The site on the baseplate wedge subunit posed a problem of mixed chemistry. Its largely helical surface set aliphatic and aromatic side chains beside hydroxyls and carboxylates, and any binder covering it would displace water from both kinds of group. All structures and binding outcomes described here were computed by a prediction model, and none was measured.

Target sequence: MIFSIFEKTDYQGVETADIFKNLNYYHKQIIPSFTTIQYKIRGDYRPEQIAYELYGDTSLYWLILLLNQRVDPFYDWVQPNESVAENAIYRYQYIDGNEQVHHHVDEQGRWWFDMIEDPENPRNWYNKFDWENNVPEEGQEDFRELLYHGVMIPVSVDEFEFNKNETNRVINILSRDDISTYISTFMKLAGV

Starting minibinder, 64 residues: MLFEEILKSLKRYLKEMREKGKKPDKSYVYGMFDHLFRYYIGEITWEEFEELSEELFEKFKNEN

Predicted structure:
């Protein structure tokens, strides 16, 4: 039987975590010789569906995951919008749902966390905790530090999670003609 | 260690095809990596991996 070499003597207690690392070790040596193409995933297609669409062979999904360094195909892959929304509700359950502010973005695209704007002085931004908890008493100097002066745009937790998911939509692929050469190179490098 | 055992299995397939004067079928290689990755992500058990891989070998051995 061909798989007698997979008997328990050599397999017992082997962790699967290193399989991707071993595949990636060879991949990194091979890929510089190839030109990849960007592909935008439509809807919530899984890696197997993409492999079938691109190559006519669902079994090549593993190469797509490797090309894009997607170690966990459940979490490192584009998800249906409903799942993204459900995860946001669960993740942010202590701040009353998905419309809470995740961060602010300044005019240069920098991210600011835990910020609050002074309602009496627009465009003056403070740390939310400092602003709310260190209100000066009458006659006391206000030691709350102005952190930013300018326009900032709030990004809600829903917007953040949706945008994060959308970044997973663009992947790199190999052309169909390059697949056979890639595999042959891989096998030769791995001593097969 | 699992990865190395898969490479040994692939090497044996290629050697058997060479000894028989047959051209190895790349679809066998694709399928073996598919099964390995399915085991890696937890979709199949080790026992299922062994069964699927044996079925794959017999399929390609008999088609040539």
């Amino acid at each position: 039987m061909i798989f007698s070499i997979f008997e328990k003597t050599d397999y017992q207690g082997v962790e699967t975590a290193d399989i991707f690392k071993n595949l990636n070790y060879y991949h990194k040596q091979i890929i510089p010789s190839f030109t990849t193409i960007q592909y935008k995933i439509r809807g919530d297609y899984r890696p197997e569906q993409i492999a079938y669409e691109l190559y006519g062979d669902t079994s090549l999904y593993w190469l797509i995951l490797l090309l894009n360094q997607r170690v966990d195909p459940f979490y490192d892959w584009v998800q249906p919008n409903e799942s993204v929304a459900e995860n946001a509700i669960y993740r942010y359950q202590y701040i009353d749902g998905n419309e809470q502010v995740h961060h602010h973005v300044d005019e240069q695209g920098r991210w600011w966390f835990d910020m609050i704007e002074d309602p009496e002085n627009p465009r003056n931004w403070y740390n939310k905790f400092d602003w709310e908890n260190n209100v000066p008493e009458e006659g006391q100097e206000d030691f709350r530090e102005l952190l930013y002066h300018g326009v900032m745009i709030p990004v809600s937790v829903d917007e953040f999670e949706f945008n994060k998911n959308e970044t997973n939509r663009v992947i790199n692929i190999l052309s169909r003609d390059d697949i056979s050469t890639y595999i042959s190179t891989f096998m030769k490098l791995a001593g097969v | 260690m699992l990865f190395e055992e898969i490479l040994k299995s692939l090497k044996r397939y290629l050697k058997e095809m060479r000894e028989k004067g047959k051209k190895p079928d790349k679809s066998y290689v694709y399928g073996m990596f598919d099964h390995l990755f399915r085991y890696y992500i937890g979709e199949i058990t080790w026992e299922e991996f062994e069964e699927l891989s044996e079925e794959l070998f017999e399929k390609f051995k008999n088609e040539n």

Every substitution was made in the binder, and each mutant was built on and compared with the best design so far, called the template. The starting design served as the first template, although the model could not place it reliably on the target.

Predicted binding strength for the F33I mutant seemed lower than for the template. The substitution exchanged an aromatic ring in the binder's second helix for a smaller, branched side chain. Neither design had a dependable placement, so contacts could not explain the difference, and the template was unchanged.

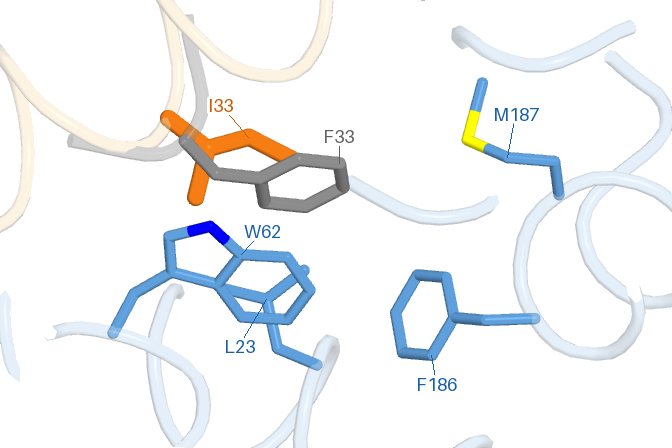
Binder substitution F33I with target L23, W62, F186 and M187, showing the old side chain in gray, the new one in orange and target residues in blue. Each close-up shows one of several predicted models, with close polar atoms joined by dashes; the text goes by what most predictions agree on, which may be fewer bonds.

In comparison to the template, the binder carrying F33L showed a loss of predicted affinity. Leucine offered a different aliphatic shape at the same position, but the binding geometry remained uncertain and gave no structural explanation. The substitution was dropped.

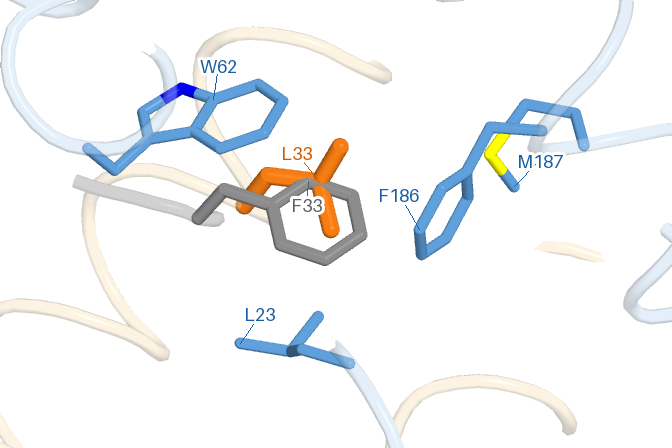
Binder substitution F33L with target L23, W62, F186 and M187.

The model indicated that Y30I greatly strengthened the interface. The binder now took up a defined position, with I30 in its second helix resting against target S59, L60 and I183. A compact nonpolar side chain plausibly fitted where the longer tyrosine ring had kept the helix from seating. This mutant became the template.

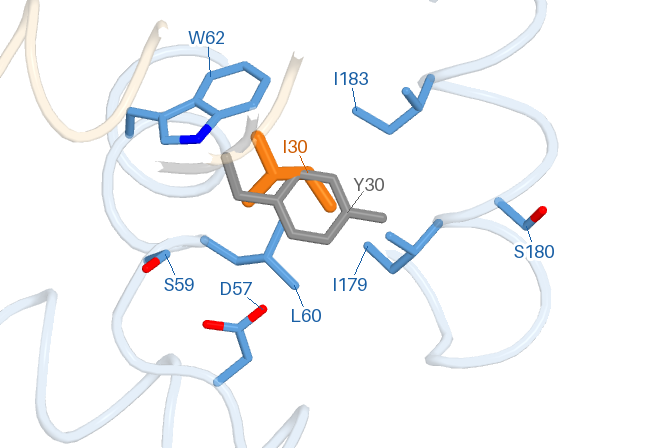
Binder substitution Y30I among target residues including S59, L60, W62 and I183.

The M1G/F33I/W46E mutant was predicted to associate far more readily than the template. At the binder's N terminus, G1 gave up methionine's contact with target E15, and in the third helix E46 lost tryptophan's glancing contact with target T9. Binder I33 met target L23, W62 and F186, as phenylalanine had. In the first helix, binder L2 left target I19, binder L7 moved from target Y26 to A190, and binder L10 reached target A190 and G191. No single substitution could be credited, and all three were carried forward, including F33I, which had been unfavorable alone in the starting design.

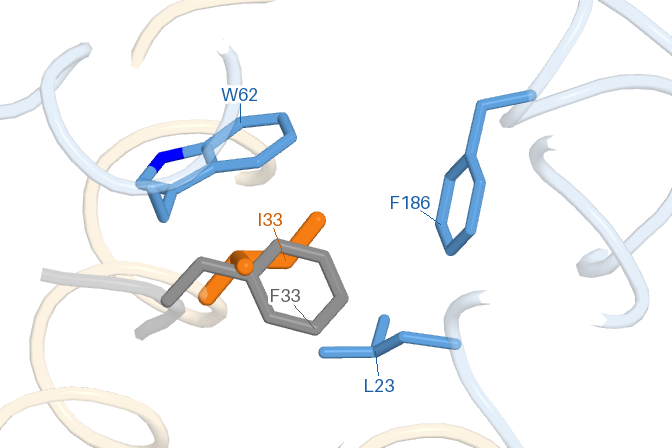
The F33I substitution of M1G/F33I/W46E with target L23, W62 and F186.

Modelled binding strength for the L36M mutant was far lower than for the template. In the second helix, methionine kept leucine's contact with target I19 and also reached target L23. Meanwhile, binder L10 left target A190 and G191, binder L14 left target G191, and both met target V192. The longer, more flexible side chain may have gained its local contact at the expense of the first helix's fit. Leucine was retained.

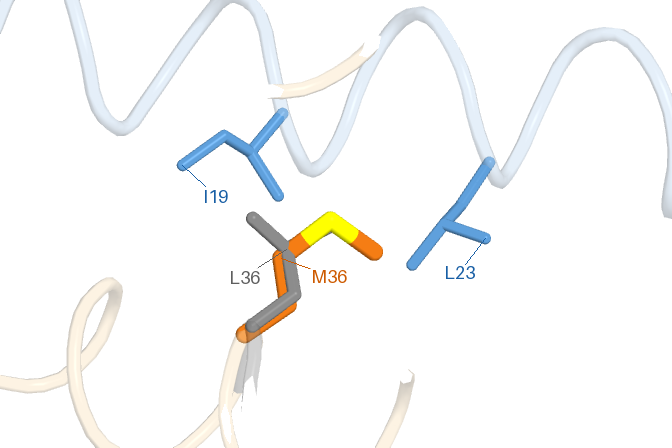
Binder substitution L36M with target I19 and L23.

Compared with the template, the binder carrying K26L/I30W/Y40S showed a large loss of computed affinity, and it could no longer be placed reliably. All three positions lay in the second helix. Binder K26 had lain along target S180, I183 and S184, hydrogen bonding to the last. Binder I30 had fitted against target S59, L60 and I183, while binder Y40 had covered target T16 and F20 and hydrogen bonded to the backbone of target V71. Tryptophan may have crowded position 30 as tyrosine seemed to, but the other substitutions could equally have been responsible. None was kept.

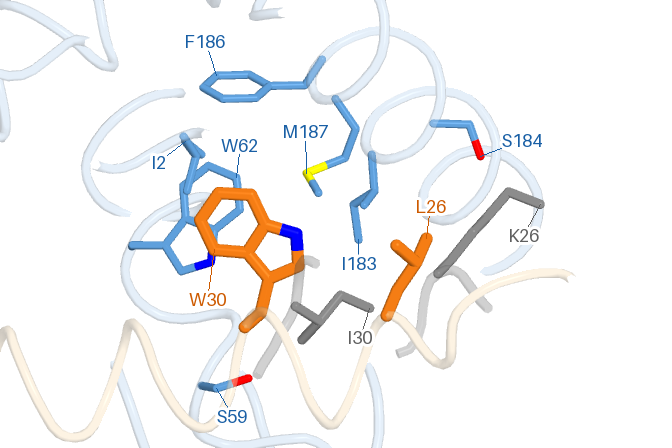
Binder substitutions I30W and K26L among target residues including S59, W62, I183 and S184.

According to the model, Y39N greatly weakened the interface. Tyrosine, late in the second helix, had leaned on target E15 and I19. Asparagine found no lasting partner, and the binder adopted a different pose. The short polar amide probably could not replace the ring as a cover for target I19, and tyrosine stayed.

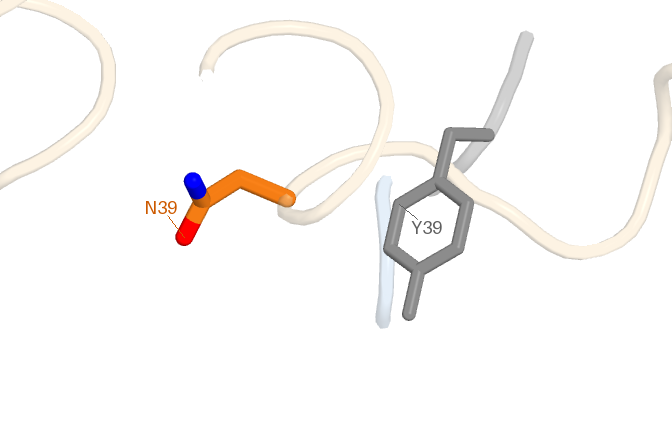
Binder substitution Y39N, with the old binder laid onto the new pose and no target residue near enough to draw.

The I33W/D34H/I41E mutant was expected to associate far less readily than the template, and its placement became uncertain. Along the second helix, binder I33 had nestled among target L23, W62 and F186, binder D34 had hydrogen bonded to target S59 and Y61, and binder I41 had touched target P73. An oversized indole, disrupted hydrogen bonds or a charge against the proline ring could each have contributed. The mutant was set aside.

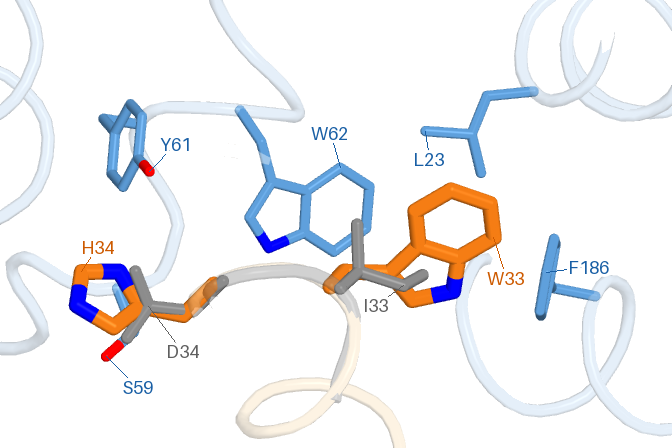
Binder substitutions I33W and D34H, laid onto the template's pose, with target L23, S59, Y61, W62 and F186.

Predicted binding strength for the L36V mutant fell far below that of the template. Valine still touched target I19, and binder F3 gained target I19 and F186. However, binder L7 and L10 lost target A190, and binder L10 traded target G191 for V192. Both a longer and a shorter replacement had now rearranged the first helix's contacts, suggesting that leucine's particular shape helped set the binder's position. The template kept L36.

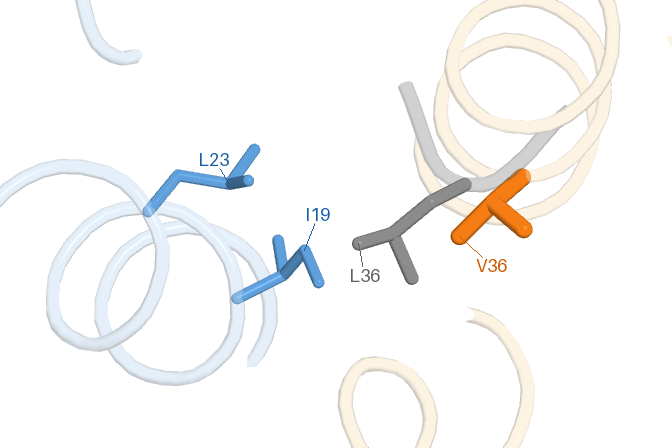
Binder substitution L36V with target I19 and L23.

Relative to the template, the binder carrying L14R/V29M/Y40A showed a steep drop in predicted affinity. Position 14, in the first helix, moved from target G191 to V192. Position 29, in the second, kept target F186 and M187 but lost I183. Binder A40 touched target E15 and made a backbone hydrogen bond with target Q12, replacing tyrosine's contacts with target T16, F20 and V71. Removal of that ring was a plausible cause, though it was not tested alone. The template was unchanged.

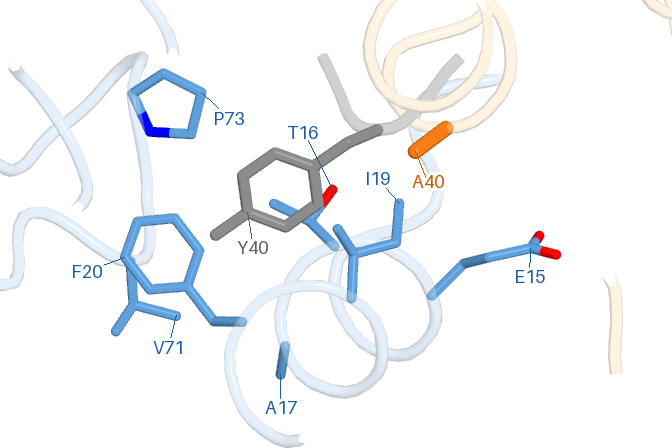
The Y40A substitution of L14R/V29M/Y40A among target residues including E15, T16, F20 and V71.

The model suggested that F3Q severely weakened the interface. Near the start of the first helix, phenylalanine had lain against target N22, L23 and Y26, whereas the glutamine mutant had no trustworthy pose. A polar amide was presumably a poor match for the leucine and aromatic surfaces there, and it was not kept.

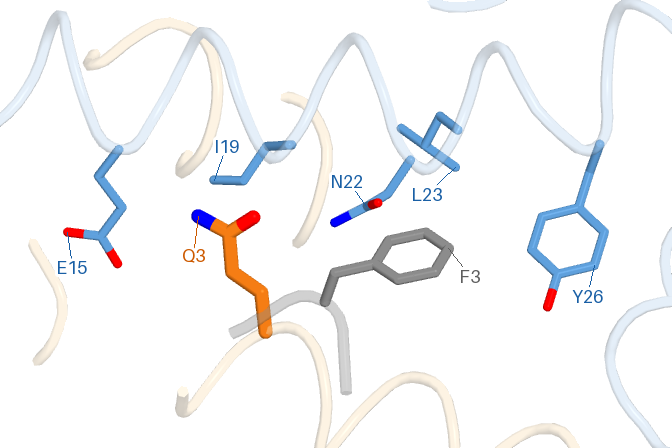
Binder substitution F3Q, laid onto the template's pose, with target E15, I19, N22, L23 and Y26.

The I6F mutant was predicted to associate more readily than the template. Isoleucine at this first-helix position had made no consistent target contact, while phenylalanine reached target F186. Binder L14 also gained target M187, and binder F37 gained target L66. Binder L10 lost target G191, and hydrogen bonds from binder D34 to target S59 and from binder R38 to target Y61 disappeared. The added aromatic and aliphatic packing apparently outweighed those losses, and this mutant became the template.

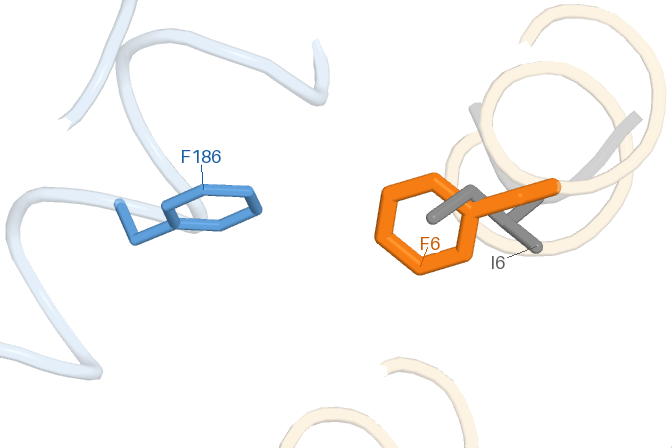
Binder substitution I6F with target F186.

Computed binding strength for the F3D mutant seemed lower than for the template. Aspartate hydrogen bonded to target N22 and touched target D18 and I19, but gave up target L23 and Y26. Binder L2 also lost its backbone hydrogen bond with target E15. As with glutamine, a polar group appeared unable to make up for the ring's packing, although the two were tested on different templates. Phenylalanine was retained.

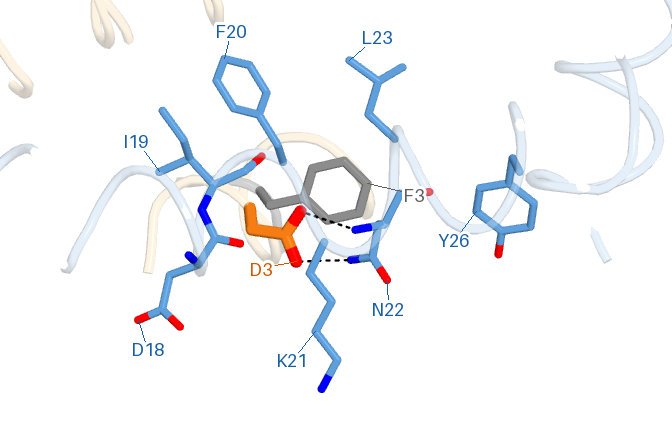
Binder substitution F3D among target residues including D18, I19, N22, L23 and Y26.

In comparison to the template, the binder carrying D34T showed essentially no change in predicted affinity. Aspartate had touched target S59 and hydrogen bonded to target Y61, whereas threonine bonded to target W62 and the backbone of target S59. Binder I30 lost its backbone hydrogen bond with target W62, and binder L36 gained target L23. One set of polar contacts seemed to stand in for another, and the template kept D34.

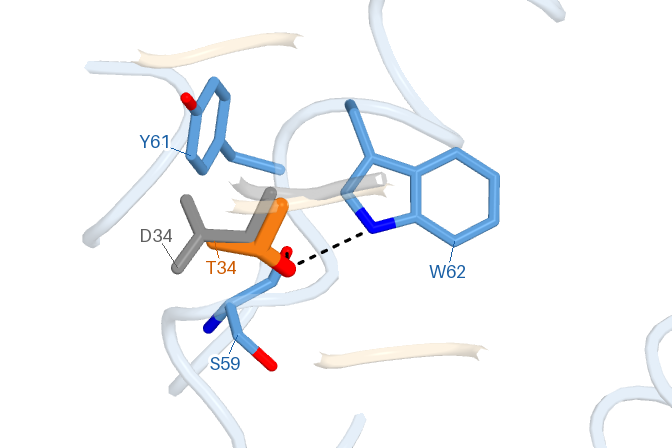
Binder substitution D34T with target S59, Y61 and W62.

The model indicated that L14T left the interface about as strong as before. Position 14 exchanged target M187 for V192, binder L10 moved from target A190 to V192, and binder K11 lost target G191. Binder R18 and K26 gained hydrogen bonds to the backbones of target V192 and S180, respectively, while binder I30 lost its bond with target W62. The gains and losses appeared to cancel, and leucine stayed.

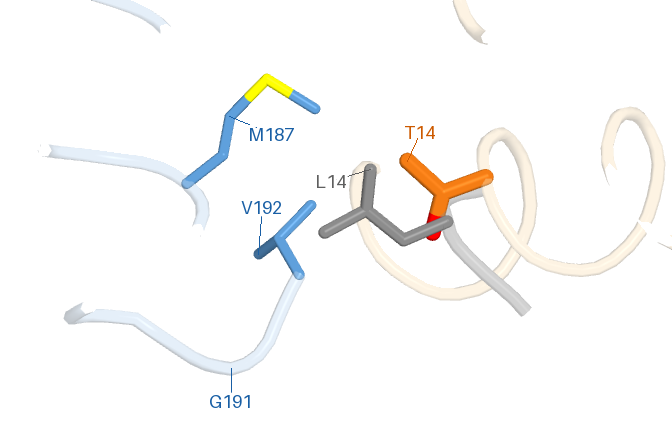
Binder substitution L14T with target M187, G191 and V192.

The best design overall was the template established by I6F, which carried M1G/I6F/Y30I/F33I/W46E relative to the start. It had a confidently modelled interface and was predicted to bind far better than the starting design.

Final sequence: GLFEEFLKSLKRYLKEMREKGKKPDKSYVIGMIDHLFRYYIGEITEEEFEELSEELFEKFKNEN

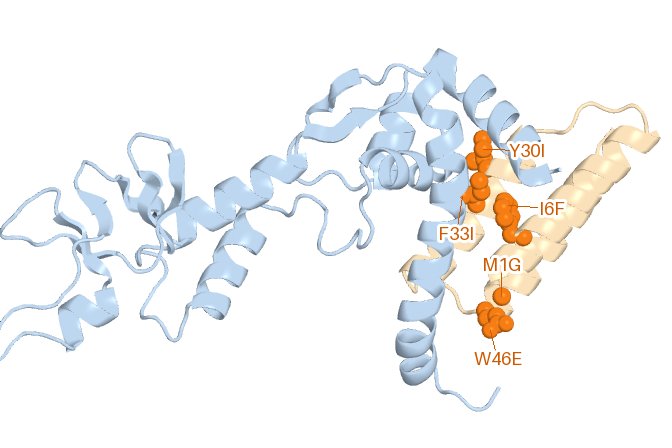
The whole final complex, with the target in pale blue, the binder in pale orange and side chains that differ from the start as orange spheres.

Taken together, the predictions favored a binder whose second helix laid closely fitted nonpolar side chains along the target. The clearest preferences were isoleucine over tyrosine at position 30, against target L60 and I183, and leucine at 36 and tyrosine at 39, both against target I19. Binder I33 sat among target L23, W62 and F186, and binder Y40 combined ring packing with a hydrogen bond to target V71, although neither was shown to help on its own. Binder F37, never varied, occupied the nonpolar patch around target F20, W62 and L65. On the first helix, the predictions favored phenylalanine at position 3, beside target L23 and Y26, and at position 6, beside target F186.

There was more latitude at binder position 34, where aspartate or threonine supplied hydrogen bonds, and at 14, which accepted leucine or threonine. The predictions argued against replacing the rings at 3 and 39 with small polar groups, against reshaping L36 even conservatively and, with less certainty, against tryptophan at 30 or 33 and small side chains at 40.